A methionine near the end of a helix, flanked by glutamates, gave a hydrophobic patch to a largely polar site on mercuric reductase from Actinomycetes. The same helix carried an asparagine and two histidines, and beside it ran an exposed strand.

The target sequence was: MSTTVKVNGMTCNHCVAHVTEELMELPGVDAVDVTLDPKGTSEVRVTTSAEVSDEALRGAVDEAGNYSVVEIVRS

The binder began as this nanobody: QVQLVETGGGLVQPGGSLRLSCTASGFTISDNYMYWVRQAPGKGLEWLSGISKRSGKTSYARSVKGRFTISRDNAKNTLYLQMNSLQPDDTAVYFCVKNSHSKGDSEDYDYWGQGTQVTVSS

This is the structural model for those sequences.
Amino acid sequence: MSTTVKVNGMTCNHCVAHVTEELMELPGVDAVDVTLDPKGTSEVRVTTSAEVSDEALRGAVDEAGNYSVVEIVRS
Amino acid sequence: QVQLVETGGGLVQPGGSLRLSCTASGFTISDNYMYWVRQAPGKGLEWLSGISKRSGKTSYARSVKGRFTISRDNAKNTLYLQMNSLQPDDTAVYFCVKNSHSKGDSEDYDYWGQGTQVTVSS
Repeated sequence: MSTTVKVNGMTCNHCVAHVTEELMELPGVDAVDVTLDPKGTSEVRVTTSAEVSDEALRGAVDEAGNYSVVEIVRS
Repeated sequence: QVQLVETGGGLVQPGGSLRLSCTASGFTISDNYMYWVRQAPGKGLEWLSGISKRSGKTSYARSVKGRFTISRDNAKNTLYLQMNSLQPDDTAVYFCVKNSHSKGDSEDYDYWGQGTQVTVSS
């Protein structure tokens, strides 16, 4: 299963590191891949083995720091 | 004292492979979030890959997924980056980084190695 979390505010390597760490700690998440856009909306693709709710995804990004989830796209 | 030492860089032809090593001292790599970044000549820093501190789950920048593989050897306290299918635009200084932050950004202080040069040229 694949879910894309679109995130604003990830401007640096430290930011990416924290967001990916928090997402990888969620139950059911197997991998996280990033297309970083430091001046706009970055795309964080989450590969899951079990359903992960929108609230869990938003919570993980919020735990990482001051970032904005602007869209969650399921595929 | 926290130290990170990168090795394994060098000159390689396009399509070639290199394996970078990052030996850590002063901390245990499996207790920390570790990641690789690179800086190409005249460019900013680019995050490449990370590995989670407990489960060893991995993350990649889209630009390197499928070509690069992050891994670690906890017995040797060493982080690796296997780089395959290298192209000239992969030429950069590669750094391993220890993320010491558990929450929020403002108090965080990542530790960096000195970097290792990778040059991809025919």

Structures and outcomes alike were computed rather than measured, the effect of each replacement being inferred from the predicted interface. Residues were numbered sequentially along each chain, without an antibody scheme. Each design was made from, and compared with, the best so far, termed the parent sequence.

The first design, Asn99Leu/His101Tyr, altered CDR3, where Asn99 had hydrogen-bonded to target His18 and His101 had grazed target His18 and Glu21. Its predicted affinity was higher, and it became the parent sequence. Leu99 lay against target His14, Ala17, His18 and Glu21, Tyr101 found no lasting partner, and binder Glu107 gained packing against target Asn13. Covering the helix with a nonpolar side chain may have outweighed the lost hydrogen bond, although neither replacement was tested alone.

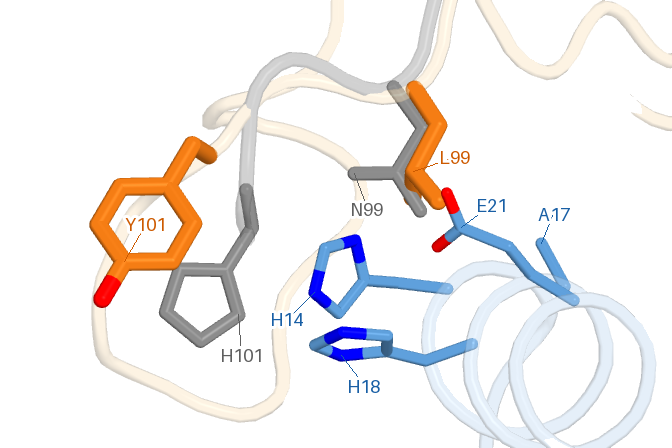
Asn99Leu/His101Tyr, with old side chains gray, new ones orange, and target His14, Ala17, His18 and Glu21 blue. Here and below, any dashes link polar atoms that lie close in one sampled model; the text goes by what most predictions agree on, which may be fewer bonds.

Glu107Leu/Asp110Leu removed two CDR3 carboxylates, hydrogen-bonded respectively to target Asn13 and His14. With these replacements, modelled binding was greatly weakened. No reliable complex emerged, plausibly because leucine could not supply the hydrogen bonds at this polar end of the helix.

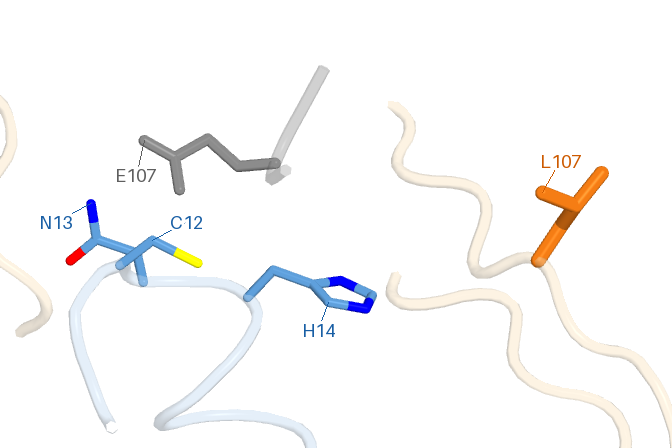
Glu107Leu, overlaid on the parent pose, with target Cys12, Asn13 and His14.

Tyr33Gly/Ser59Leu/Ser102Ile involved all three CDRs. Tyr33 had covered target Ala17, Thr20, Glu21 and Met24, hydrogen-bonding to Thr20; Ser59 had nestled against target Thr20, Met24 and Val32; and Ser102 had brushed target His14. Binding was expected to be much weaker than that of the parent sequence. The binder could not be placed with confidence, and either losing the ring or crowding position 59 could have been responsible.

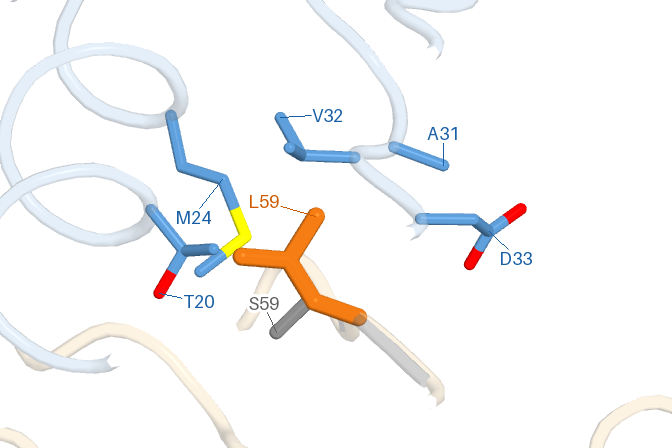
Ser59Leu, overlaid on the parent pose, with target Thr20, Met24 and Val32.

Ser52Thr/Ser59Glu enlarged two CDR2 serines that both touched target Met24. The prediction classed it as strongly affinity-lowering. Its binding geometry was uncertain, but the space around the methionine may have admitted only small side chains.

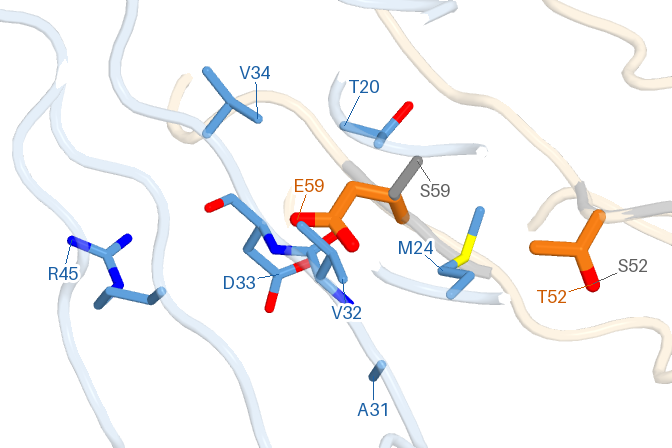
Ser52Thr/Ser59Glu, overlaid on the parent pose, with target Thr20, Met24 and Val32.

In Tyr35Leu/Ser106Asp, the original CDR1 tyrosine had rested on target Ala17, while the CDR3 serine had skimmed target Cys12 and His14. The computed outcome was a large loss. No dependable pose was found; leucine perhaps failed to fill the space over the small alanine.

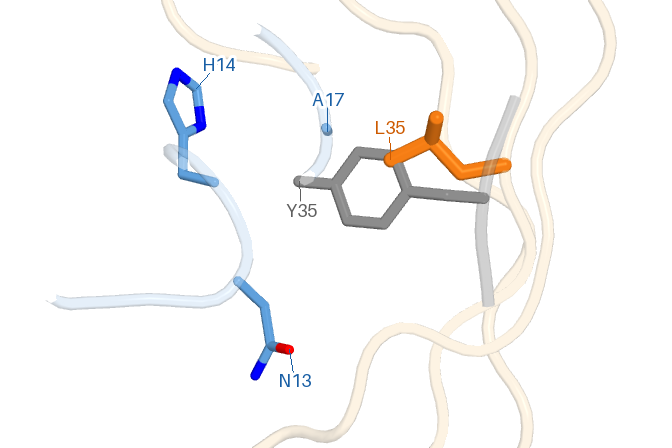
Tyr35Leu with target Asn13, His14 and Ala17.

Ser59Arg/Asp105Tyr replaced the serine facing target Thr20, Met24 and Val32, and a CDR3 aspartate in marginal contact with target Cys12, His14, Cys15 and Tyr67. Predicted affinity was far lower. The complex was poorly defined, consistent with crowding at position 59, though the tyrosine could also have contributed.

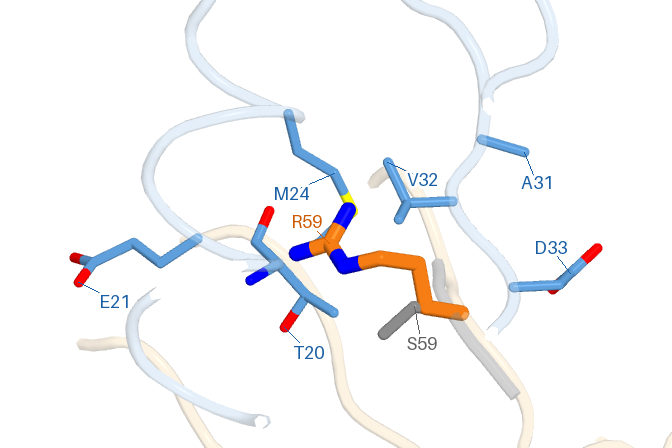
Ser59Arg, overlaid on the parent pose, with target Thr20, Met24 and Val32.

Ser59Lys/Glu107Ser changed the same serine along with the glutamate bonded to the backbone and side chain of target Asn13. When the pair was introduced, modelled binding weakened sharply, leaving no trustworthy pose. Hydrophobic, acidic and basic residues at position 59 had now all accompanied large losses, suggesting that size mattered more than charge, although each came with other replacements.

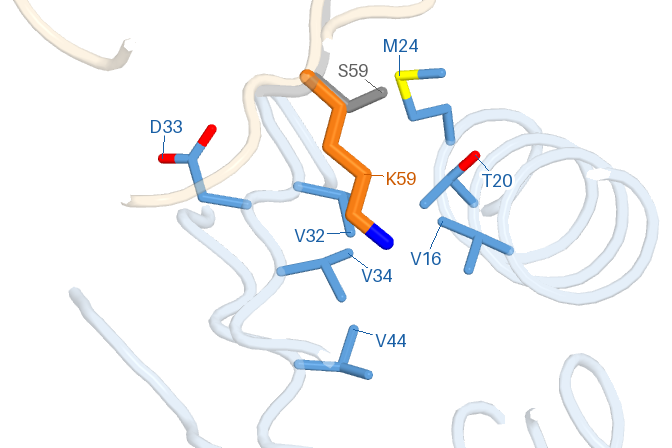
Ser59Lys, overlaid on the parent pose, with target Thr20, Met24 and Val32.

Tyr35Pro/Ser52Val/Thr58Phe replaced the binder's ring on target Ala17, a serine on target Met24, and a threonine lightly touching target Met24, Ala31 and Val32. Much weaker binding was expected. With the arrangement unresolved, distortion of the binder's strand by proline and added bulk in CDR2 both remained possible causes.

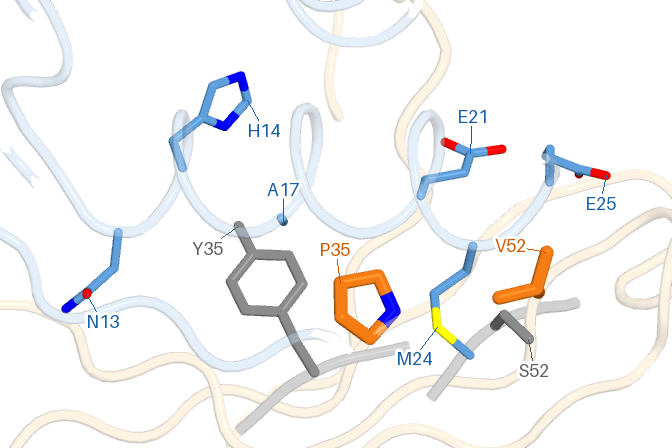
Tyr35Pro/Ser52Val with target Ala17, Glu21 and Met24.

Tyr35Glu/Ser100Leu exchanged that same ring and a CDR3 serine at the fringe of target His14. It was predicted to be severely affinity-lowering, and no convincing complex formed. Leucine, proline and glutamate at position 35 all lacked tyrosine's broad aromatic face, a possible common explanation.

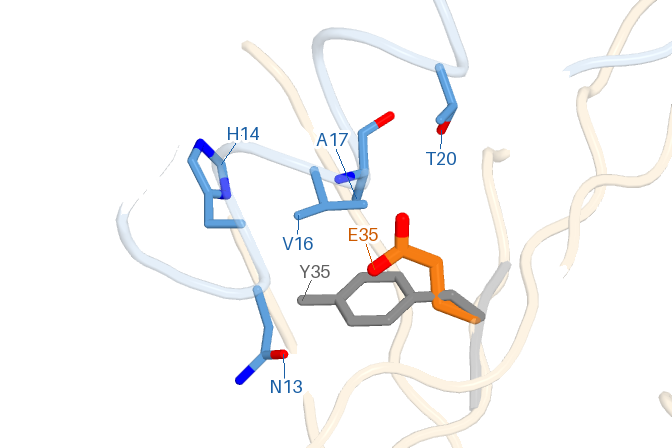
Tyr35Glu, overlaid on the parent pose, with target Asn13, Val16 and Ala17.

In Lys53Arg/Glu107Asp/Tyr109His, the CDR2 lysine had formed a salt bridge with target Glu21, the glutamate had held target Asn13, and the CDR3 tyrosine had lacked a regular partner. The computed outcome was a gain, and all three replacements entered the parent sequence. Arg53 kept the salt bridge, His109 remained free, and binder Tyr35 reached target Asn13. Asp107 retained the bonds to Asn13 and added one to the backbone of target His14. The shorter carboxylate may have capped the helix's exposed amides better, though its contribution was not isolated.

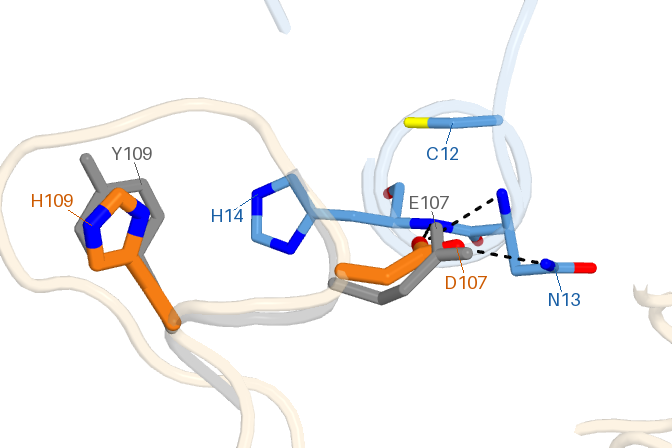
Glu107Asp/Tyr109His with target Cys12, Asn13 and His14.

Tyr33Phe/Asp105Gly removed the hydroxyl bonded to target Thr20 and the side chain grazing target Cys12, His14 and Cys15. Predicted affinity was lower than that of the new parent sequence. Phe33 lay on target Ala17, Thr20 and Glu21 but lost the hydrogen bond and the Met24 contact. Binder Trp47 shifted from target Val34 toward Ala17, and binder Ser59 left Thr20. Although Arg53 gained a salt bridge with target Glu25, this apparently did not offset the disturbed packing.

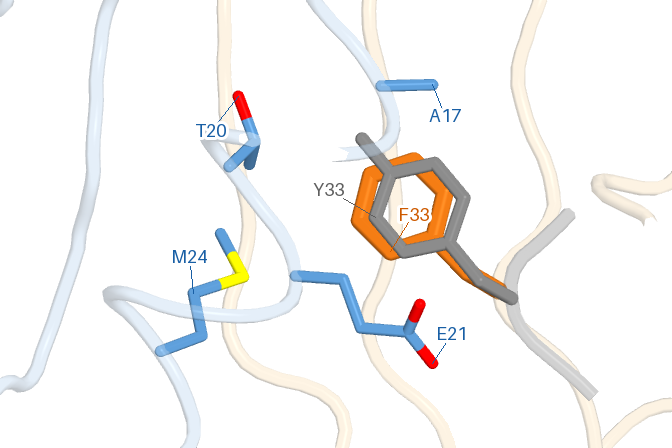
Tyr33Phe with target Ala17, Thr20, Glu21 and Met24.

Tyr33Phe/Ser102Tyr/Asp105Gly repeated those replacements and also changed Ser102, which by then had no persistent contact. Once they were introduced, modelled binding was weakened. Tyr102 made a backbone hydrogen bond with target His14, and binder Lys103 bonded to the backbone of target Glu63, but these peripheral additions seemingly could not compensate for the same losses around target Thr20.

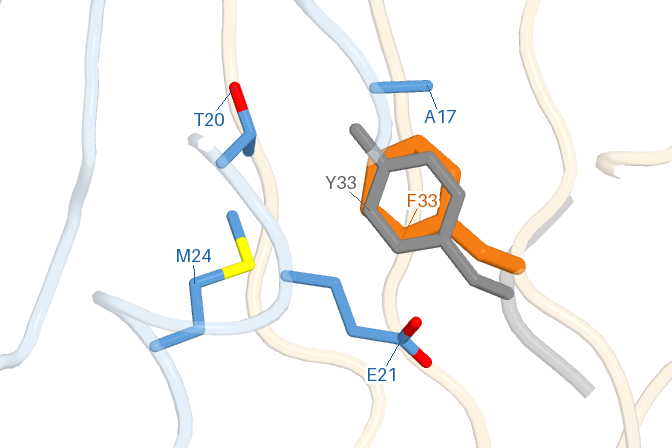
Tyr33Phe in the triple replacement, with target Ala17, Thr20, Glu21 and Met24.

Asp105Gly/His109Asp altered the aspartate loosely adjoining target Cys12, His14 and Cys15, and a histidine without a steady partner. Binding was expected to be on par with the parent sequence, which was retained. Neither position changed its contacts, and new hydrogen bonds from binder Lys103 and Gly104 to the backbone of target Asp62 and Ala64 brought no evident benefit. This tolerance pointed to Tyr33Phe as the likelier liability in the preceding two designs.

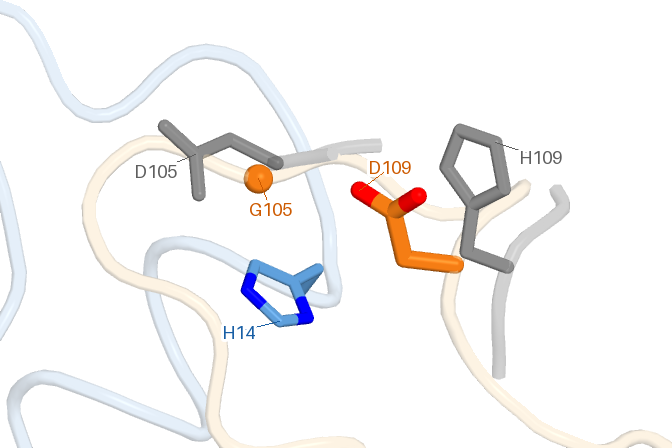
Asp105Gly/His109Asp with target His14.

Thr58Trp/Ser100Asn enlarged two lightly engaged residues, the first beside target Met24, Ala31 and Val32, the second beside target His14. The prediction marked it as strongly affinity-lowering. Both new residues made the same glancing contacts, while binder Tyr60 lost a backbone hydrogen bond with target Asp33. Strand pairing may have been strained, but the contacts did not explain so large a loss.

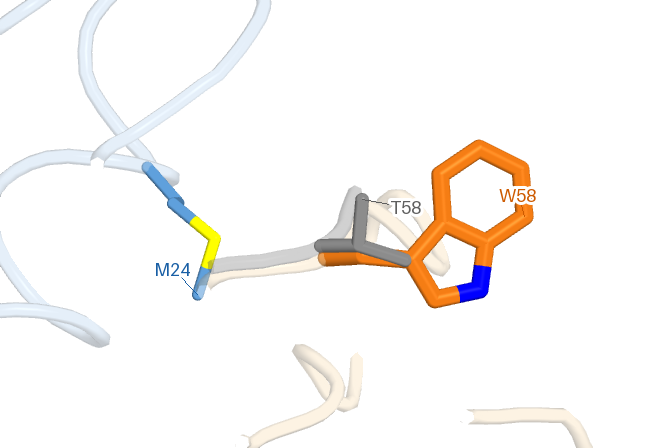
Thr58Trp with target Met24.

Asp105Gly/Asp108Tyr removed two CDR3 aspartates, the first skirting target Cys12, His14 and Cys15, the second making no sustained contact. The computed outcome was a large gain, and this design became the parent sequence. Gly105 stood clear of the target, while Tyr108 and binder Tyr101 both settled against target His14. Binder Arg53 formed a salt bridge with target Glu25 and Lys57 reached target Asp30, although Leu99 left target His18 and Tyr35 left target Asn13. Because Asp105Gly had brought no gain in other combinations, aromatic enclosure of His14 was the likelier explanation, perhaps helped by glycine's flexibility.

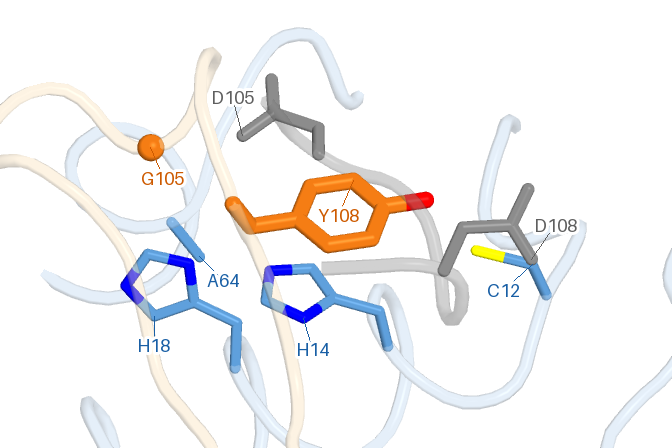
Asp105Gly/Asp108Tyr, with the old binder overlaid on the new pose, beside target Cys12, His14, His18 and Ala64.

Tyr33Phe/Arg54Tyr removed the hydroxyl bonded to target Thr20 and a CDR2 arginine with no stable contact. Predicted affinity was far lower. Tyr54 remained unengaged, Phe33 lost the hydrogen bond and target Met24, and binder Trp47 and Ser59 both withdrew from Thr20. The recurring pattern suggested that the hydroxyl organized the surrounding packing.

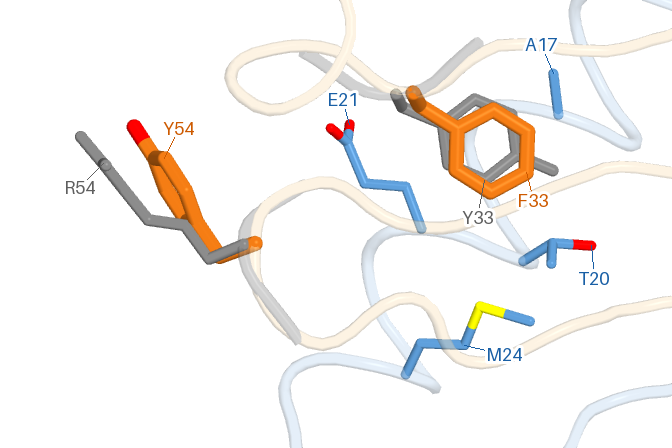
Tyr33Phe/Arg54Tyr with target Ala17, Thr20, Glu21 and Met24.

The best design overall carried Lys53Arg/Asn99Leu/His101Tyr/Asp105Gly/Glu107Asp/Asp108Tyr/Tyr109His. Its interface was confidently modelled, and it was predicted to bind far better than the starting nanobody.

Its sequence was: QVQLVETGGGLVQPGGSLRLSCTASGFTISDNYMYWVRQAPGKGLEWLSGISRRSGKTSYARSVKGRFTISRDNAKNTLYLQMNSLQPDDTAVYFCVKLSYSKGGSDYHDYWGQGTQVTVSS

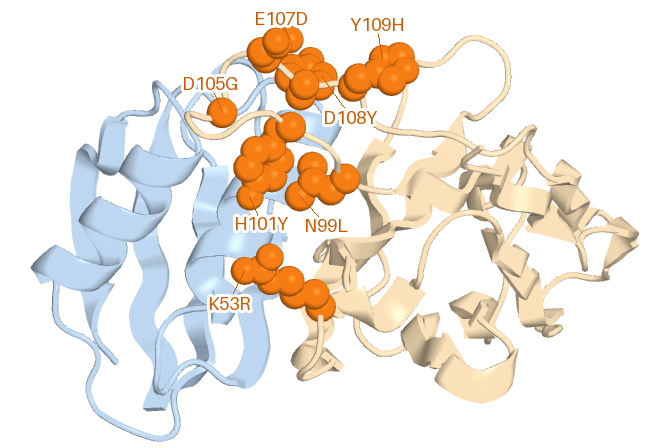
The final complex, with the target pale blue, the binder pale orange, and side chains differing from the start as orange spheres.

Taken together, the predictions favored a binder that covered the target helix while pairing with the adjacent strand. Along the helix, they favored tyrosine at binder position 33 for its bond to target Thr20, an aromatic ring at 35 over target Ala17, small serines at 52 and 59 against target Met24, and a basic residue at 53 near target Glu21 and Glu25. Framework Trp47 spanned helix and strand, the backbone of binder Thr58, Tyr60 and Arg62 paired with target Val32 to Val34, and binder Lys65 formed a salt bridge with target Asp33; of these, only Thr58 was varied.

Around the target histidines, the preferred CDR3 combined hydrophobic cover from Leu99, Tyr101 and Tyr108 with polar anchors. In the final complex, Tyr101 hydrogen-bonded to target His18 and Glu21, and Asp110 to target His14. Although replacements were always tested in combination, the predictions argued against removing the Tyr33 hydroxyl or the Tyr35 ring, adding bulk at binder positions 52, 58 or 59, or exchanging both acids at 107 and 110 for nonpolar side chains.